Tuning a minibinder against a Curtobacterium HEPN domain

We start with a helical minibinder of 91 residues, lying against a HEPN domain-containing protein from Curtobacterium. Its fourth helix runs along the target's helices and supplies most of the interface, while its second helix meets the target's C-terminal end. Every structure and binding effect here comes from computation, with nothing measured at the bench.

The starting binder: MITLEELRNDPDLRRRFSDILDALYERKLRRNGGRETPEFRRAVEPIRRAKESLEALPEGEPPSPALRLFFRVGEAILFAESVRAFLRRAR

The target: MYVESTSHADWKAAGANAVLGGIAASDAICGALLGHHHLGEDHAAARRLLDQACAPDTRPGQHFKRLTDEKTHFQYSSSRVTQEKTRTLVTALERLVSTLHDRI

Predicted starting complex, target first:
């Protein structure tokens, strides 16, 4: 018998943490490059600020959008997630963290 | 979101943040050929100020601008470490 139910909840938590990490990374990049970051829950506005900070490079904003588009899905207790989707989010987070390291 | 209150009340979290700041400093030093030139010292000043603020953690005062920036930096790195560690165990 495997510990299957715990594994799904753990994958969901990992994806949710990846989204939170991505928001923190975006705020940090904007803070380092612009002196401020977006303060609300409007993720489209936050992405526009990140694109401004990183211009002309739009790849960090693309990674941010990938993460924030999944925020609600990973937060609902009844939703199901896949390992593949979670790994995609972690990859996006790692790309944002790489940008953070390069720019601070 | 990691808060100043959490840092005050959690010595392990403070230590992890301190380690992150040290790692960031060391990364910049390696990229500068191990040399602490005047230019390098200016570049790491925000990290140095954040480290001082983290060690002092004065009660009743807002965090310094440098510490506020590195709250977000540290938070991002800690989340990344957490999910990376999970992926290694989960296979």
């Amino acid at each position: 018998m495997y510990v299957e139910s715990t594994s799904h909840a753990d994958w969901k938590a990992a994806g949710a943490n990846a989204v939170l990490g991505g928001i923190a990374a975006s705020d940090a990049i904007c803070g380092a490059l612009l002196g401020h970051h977006h303060l609300g829950e409007d993720h489209a506005a936050a992405r526009r600020l990140l694109d401004q900070a990183c211009a002309p490079d739009t790849r960090p904003g693309q990674h941010f959008k990938r993460l924030t588009d999944e925020k609600t899905h990973f937060q609902y207790s009844s939703s199901r997630v896949t390992q593949e989707k979670t790994r995609t989010l972690v990859t996006a987070l790692e790309r944002l963290v790489s940008t953070l390291h390069d720019r601070i | 979101m990691i808060t100043l209150e959490e840092l005050r009340n959690d010595p392990d979290l403070r230590r992890r943040f301190s380690d992150i700041l040290d790692a960031l400093y060391e990364r910049k030093l390696r990229r500068n050929g191990g040399r602490e030139t005047p230019e390098f010292r200016r570049a790491v000043e925000p990290i140095r100020r954040a480290k001082e603020s983290l060690e002092a953690l004065p009660e009743g005062e807002p965090p310094s601008p440098a510490l506020r920036l590195f709250f977000r930096v540290g938070e991002a790195i800690l989340f990344a470490e957490s999910v990376r560690a999970f992926l290694r165990r989960a296979r």

Each candidate is built on the running best and compared with it. All mutations are in the binder.

We begin with V73L. The binder's Val73 rests against the target's Leu100 and Ile104. Here's my read on V73L: probably a loss in affinity. Leucine reaches the same partners and adds none. It is just as hydrophobic, so I suspect its longer, differently branched shape fits less well. We keep the starting design.

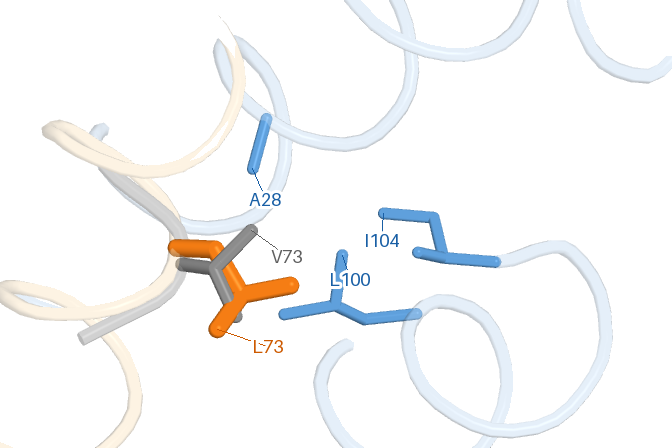
V73L is shown with the old side chain in gray, the new one in orange, and the target's Ala28, Leu100 and Ile104 in blue. Here and below, any dashes link polar atoms that lie close in one sampled model; the description keeps to bonds found in a majority of the models.

Next is F79N/R84L. Phe79 lies across the target's Asn17, Leu20 and Gly21, and Arg84 forms a salt bridge with its Glu94. With these changes, what follows for predicted binding is severe impairment. The binder no longer settles into a reliable pose, so there are no new contacts to read. An aromatic face and a charge pair have gone together, and this candidate cannot apportion the blame.

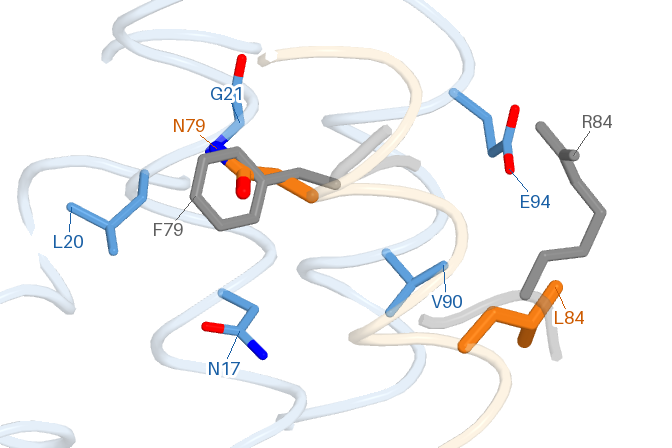
F79N/R84L is overlaid on the earlier pose, beside the target's Asn17, Leu20, Gly21 and Glu94.

V73I/F79L revisits the valine on the target's Leu100 and Ile104, and the phenylalanine over its Asn17, Leu20 and Gly21. The variant shows essentially unchanged predicted binding. Both replacements keep those partners, and Ile73 also reaches the target's Ala28. Conservative hydrophobic swaps seem tolerated here, although one could be offsetting the other. Neither is adopted.

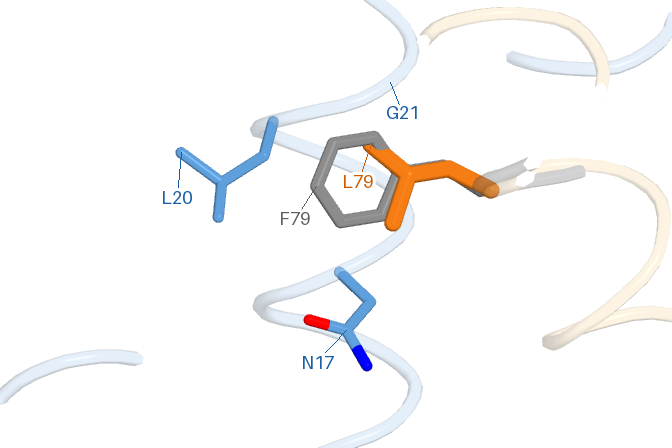
F79L is seen against the target's Asn17, Leu20 and Gly21.

Now take R27H/R72Y. The binder's Arg27 touches the target's His101 and pairs with its Asp102, while Arg72 leans on the target's Asp27 and Ala28, pairing with the aspartate. According to the prediction, R27H/R72Y makes the binder much worse at holding the target. No trustworthy pose emerges. Lost charge pairing or poorly accommodated rings could be responsible, at either position.

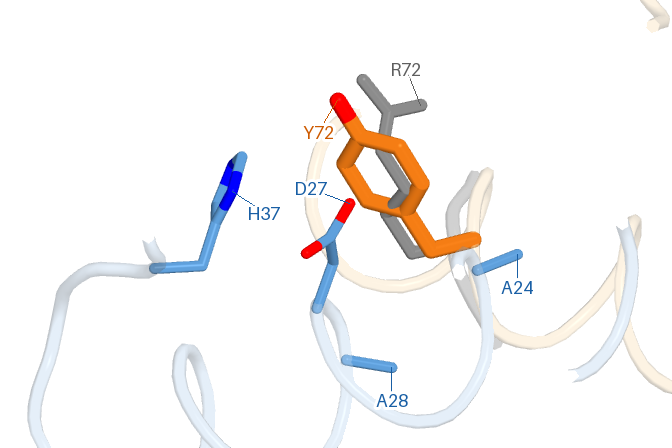
R72Y is drawn near the target's Ala24, Asp27, Ala28 and His37.

E75K reverses the charge of a glutamate that sits against the target's Ala24. What happens to predicted binding is that it goes up. Lys75 only grazes that alanine, and the binder's Arg72 gives up its salt bridge to the target's Asp27 while picking up its His37. Those contacts hardly explain a gain. Perhaps a positive charge is more comfortable than a negative one near that aspartate. E75K becomes the running best.

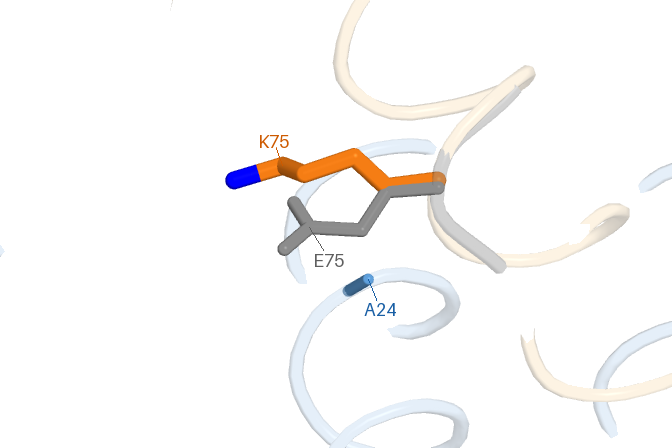
E75K is shown next to the target's Ala24.

K75L/R91Y replaces that lysine, at the edge of the target's Ala24, and the binder's terminal arginine, which hydrogen-bonds to the backbone of the target's Glu4. My read is a probable loss in affinity. Leu75 still only brushes the alanine. Tyr91 packs against and hydrogen-bonds to the target's Arg87, which the binder's Leu87 stops touching. Both mutations remove positive charge, which may matter, but their effects can't be separated. Lys75 and Arg91 stay.

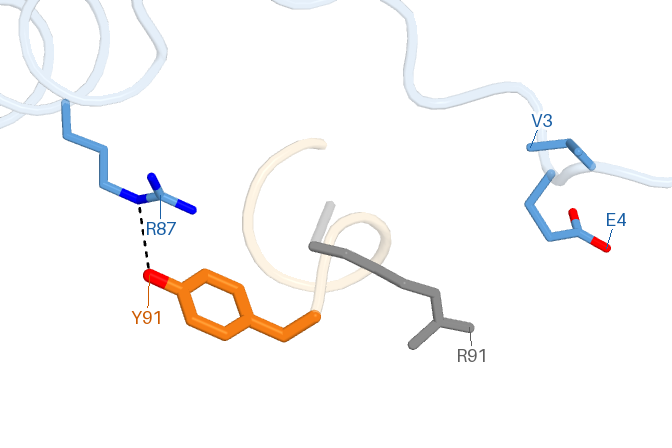
R91Y appears with the target's Val3, Glu4 and Arg87.

Here is R84L alone, replacing the arginine paired with the target's Glu94. The predicted consequence for binding is a large impairment. Leucine lies against the target's Leu93, Glu94 and Val97, but the binder adopts a different pose. I infer that the charge pair helps set the helix in place, and hydrophobic contact is no substitute. This mutation could by itself account for the poor showing of F79N/R84L.

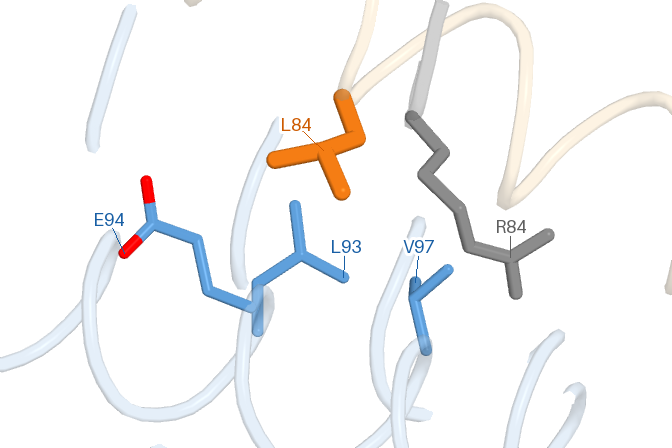
R84L is shown by the target's Leu93, Glu94 and Val97, with the earlier binder overlaid on the variant's pose.

We turn to R27Y. In the running best, the binder's Arg27 rests on the target's His101 and hydrogen-bonds to its backbone. The R27Y variant shows poorer binding in the prediction. Tyrosine keeps the packing without the hydrogen bond, and the binder's Ile77 also loses touch with that histidine. A rigid, bulky ring may sit awkwardly here, so the arginine remains.

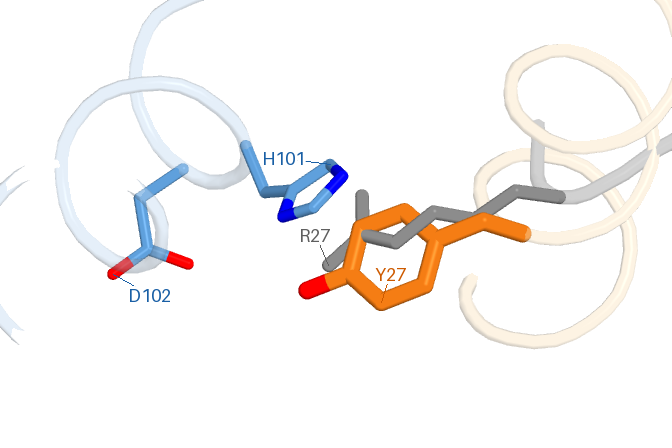
R27Y is drawn beside the target's His101 and Asp102.

F70M/R84M changes Phe70, which just skims the target's Ile104, and Arg84, the partner of its Glu94. The prediction makes this binder far worse at holding the target. Met70 finds no lasting contact, and Met84 touches the glutamate but cannot pair with its charge. Given R84L, I suspect position 84, though the other mutation may contribute.

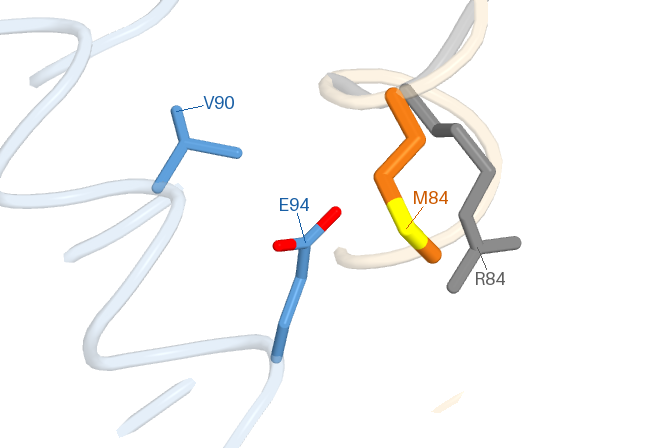
R84M is seen with the target's Val90 and Glu94.

Consider R72A/L87Y. Arg72 now lies against the target's Asp27, Ala28 and His37, and the binder's Leu87 against the target's Trp11, Arg87 and Val90. What happens to predicted binding is that it stays about where it was. Ala72 retains the aspartate and alanine contacts, while Tyr87 keeps the leucine's partners and adds the target's Ala14 and Thr86. Other contacts come and go along the helix. Arg72 may be dispensable, or the tyrosine may compensate for it. We carry neither mutation forward.

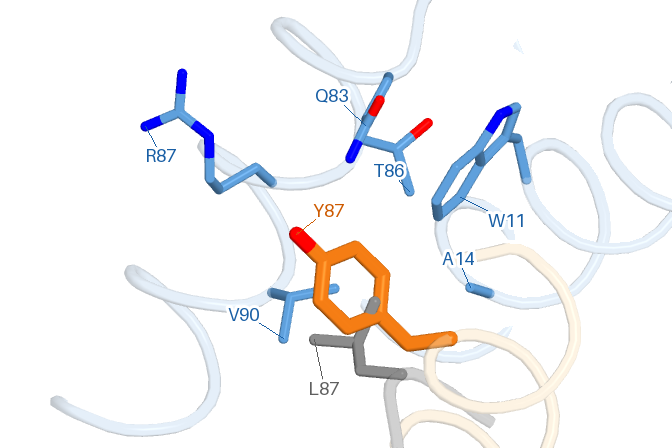
L87Y is shown among the target's Trp11, Ala14, Thr86, Arg87 and Val90.

F70Y/F86Y adds a hydroxyl to each of two rings. Phe70 is at the fringe of the target's Ile104, and Phe86 covers its Thr6, Asp10, Trp11 and Ala14. Here's my read: probably a gain in affinity. Tyr70 remains marginal, while Tyr86 sits on the target's Asp10, Ala13 and Ala14. The binder's Arg89 gains a salt bridge to that aspartate, and its Leu87 shifts from the target's Trp11 to Ala14. This end of the helix may be better seated, although neither tyrosine is tested alone. Both join Lys75 in the running best.

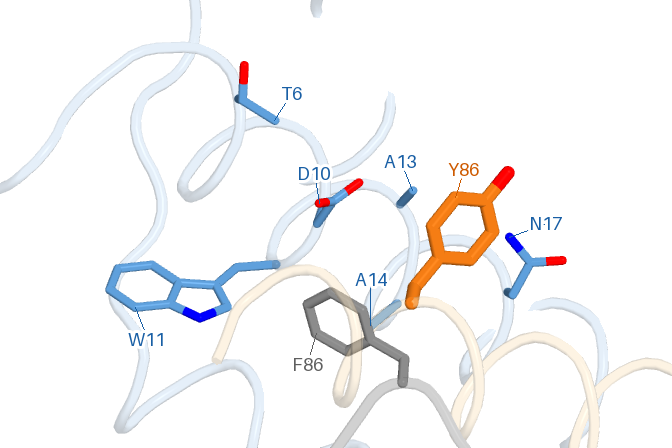
F86Y is drawn with the target's Thr6, Asp10, Trp11, Ala13 and Ala14.

With R72I, we replace the arginine that touches the target's Asp27, Ala28 and His37. What follows for binding is a predicted enhancement. Isoleucine lets go of the histidine, keeps the other partners and adds the target's Ala24, while the binder's Val83 gains the target's Leu93. The arginine had already lost its salt bridge, and a compact hydrophobic side chain plausibly covers these alanines better. The running best now includes Ile72.

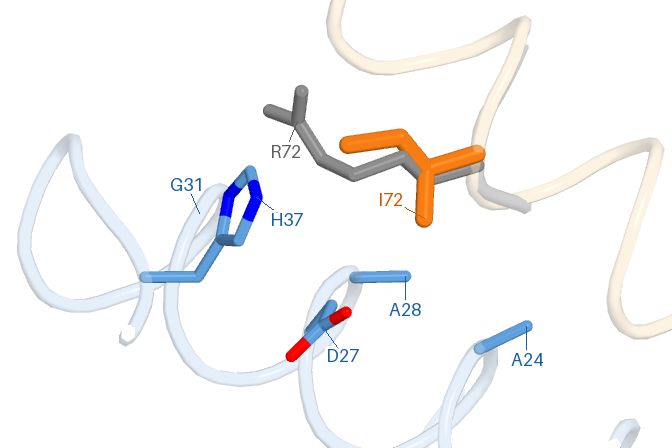
R72I is shown near the target's Ala24, Asp27, Ala28, Gly31 and His37.

L87R puts a charge in place of the leucine resting on the target's Ala14 and Val90. This variant shows weaker predicted binding. The new arginine forms a salt bridge with the target's Glu94 but abandons the leucine's packing, and the binder's Ser82, Arg89 and Ala90 lose packing as well. A new charge pair apparently doesn't repay uncovering a hydrophobic patch. We keep the leucine.

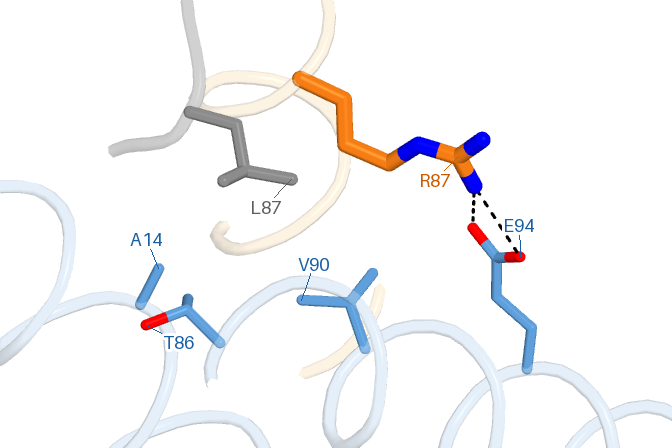
L87R appears with the target's Ala14, Thr86, Val90 and Glu94.

R27E reverses the charge of the arginine that packs against the target's His101 and bonds to its backbone. According to the prediction, the binder is no better or worse at holding the target. Glutamate still touches the histidine, and the binder's Arg31 now meets it too and pairs with the target's Asp102. That neighbor may be compensating, so the charge and hydrogen bond of Arg27 look replaceable. The running best stands.

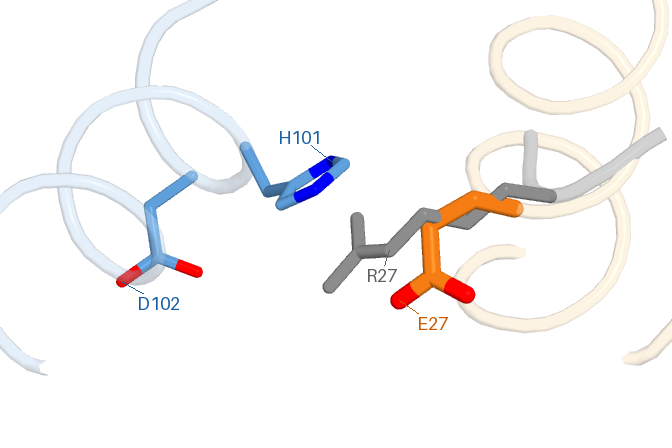
R27E is seen beside the target's His101 and Asp102.

V73M returns to the valine on the target's Leu100 and Ile104. Predicted binding goes down. Methionine keeps both partners, but the binder's Leu24 loses its contact with that isoleucine. Taken with the leucine and isoleucine candidates, this suggests a snug site that prefers a side chain branched close to the backbone. Val73 stays.

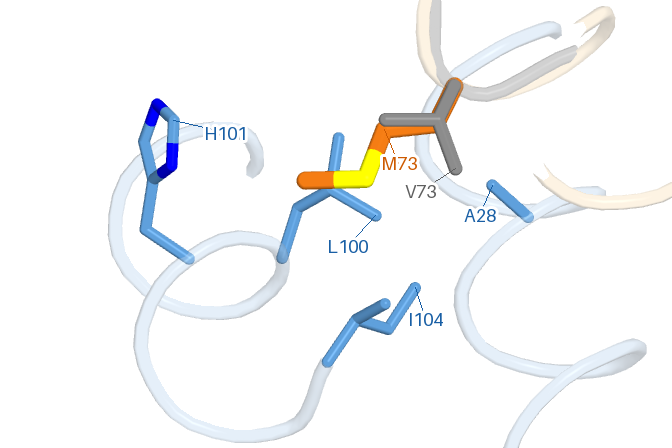
V73M is drawn among the target's Ala28, Leu100, His101 and Ile104.

Now for R89M, at the arginine that packs against the target's Asp10 and forms a salt bridge with it. My read is that affinity probably shows no real difference. Methionine makes only glancing contact with the aspartate. The bridge seems to contribute little, perhaps because water competes for charges at the rim of an interface. The mutation is set aside.

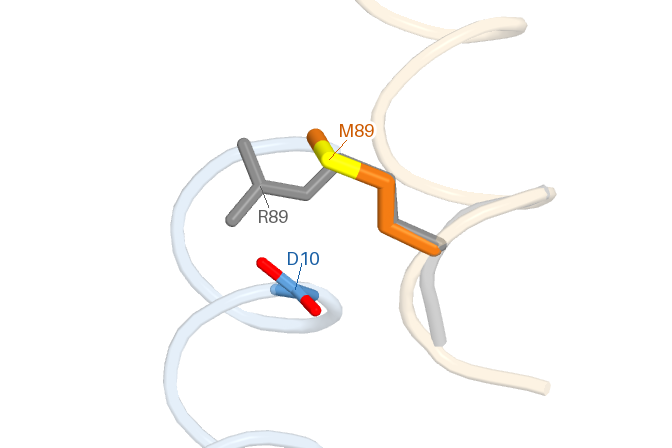
R89M is shown next to the target's Asp10.

R31N shortens a binder arginine that only just reaches the target's Asp102. The modelled result is no net effect on binding. Asparagine has no consistent contact with the target, and there was presumably little to lose. The running best is unchanged.

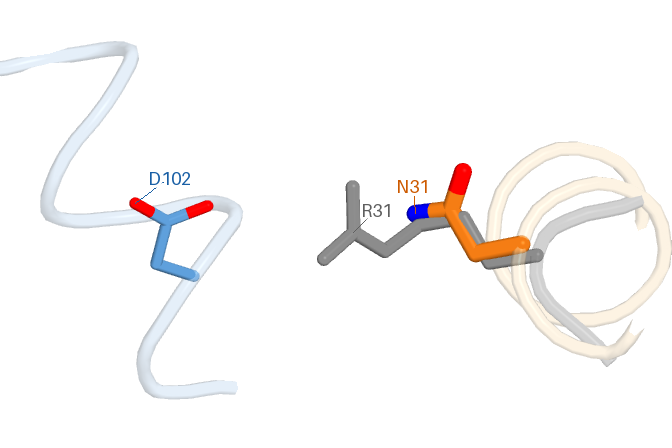
R31N appears near the target's Asp102.

R27Q/F79K alters the binder's Arg27, on the target's His101, and Phe79, over the target's Asn17, Leu20 and Gly21. The variant shows much poorer predicted binding. Gln27 hydrogen-bonds to the histidine, and Lys79 keeps the ring's partners while hydrogen-bonding to the asparagine. However, the binder's Leu69, Ile72 and Ser82 each lose packing. Since position 27 tolerates glutamate, I suspect the charged lysine on a largely nonpolar surface, though the pair doesn't prove it. Neither mutation is kept.

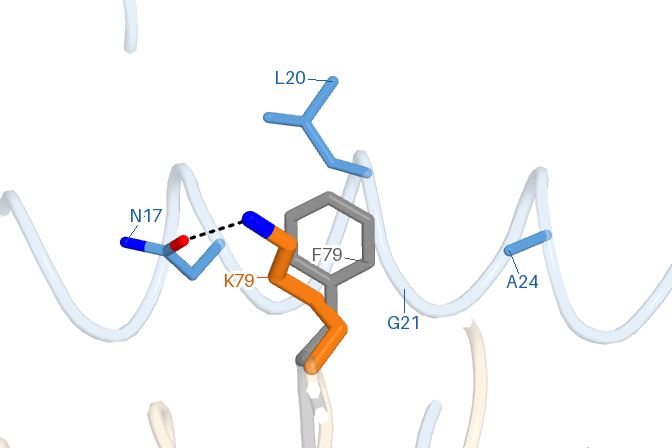
F79K is drawn against the target's Asn17, Leu20, Gly21 and Ala24.

The best design overall is therefore F70Y/R72I/E75K/F86Y. It is predicted to bind far better than the starting design, with a confidently modelled interface.

Its sequence: MITLEELRNDPDLRRRFSDILDALYERKLRRNGGRETPEFRRAVEPIRRAKESLEALPEGEPPSPALRLYFIVGKAILFAESVRAYLRRAR

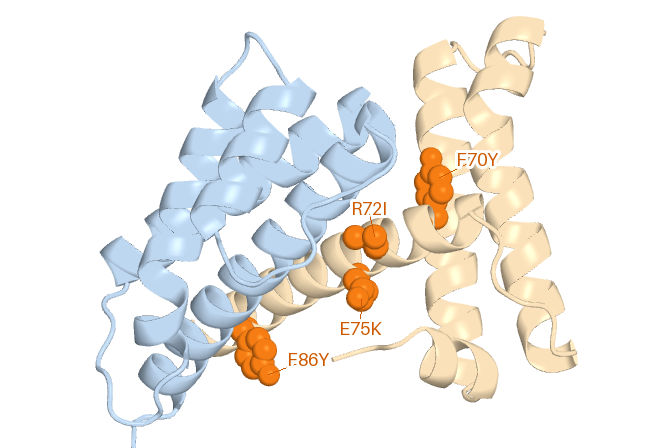
The final complex has the target in pale blue, the binder in pale orange, and the side chains that differ from the start as orange spheres.

So what does this target want? The predictions favor a mostly hydrophobic helix face laid over its alanines and glycines. On the binder, that means Leu69, Ile72 and Ala76 covering the target from Ala24 to Ala32, and compact Val73 against its Leu100 and Ile104. Further along come a sizeable nonpolar residue at binder position 79, then Val83, Tyr86 and Leu87 around the target's Ala14. Of these, positions 69, 76 and 83 were never varied.

The predictions also favor lysine over glutamate at binder position 75, and Tyr70 as the companion of Tyr86. They favor keeping Arg84, since every candidate replacing it fares much worse, although its salt bridge to the target's Glu94 is not among the final model's clear contacts. The binder's Arg31 and Arg89 look more negotiable. What they disfavor is leucine or methionine at binder position 73, tyrosine at 27, arginine at 87 and, less certainly, a polar or charged residue at 79.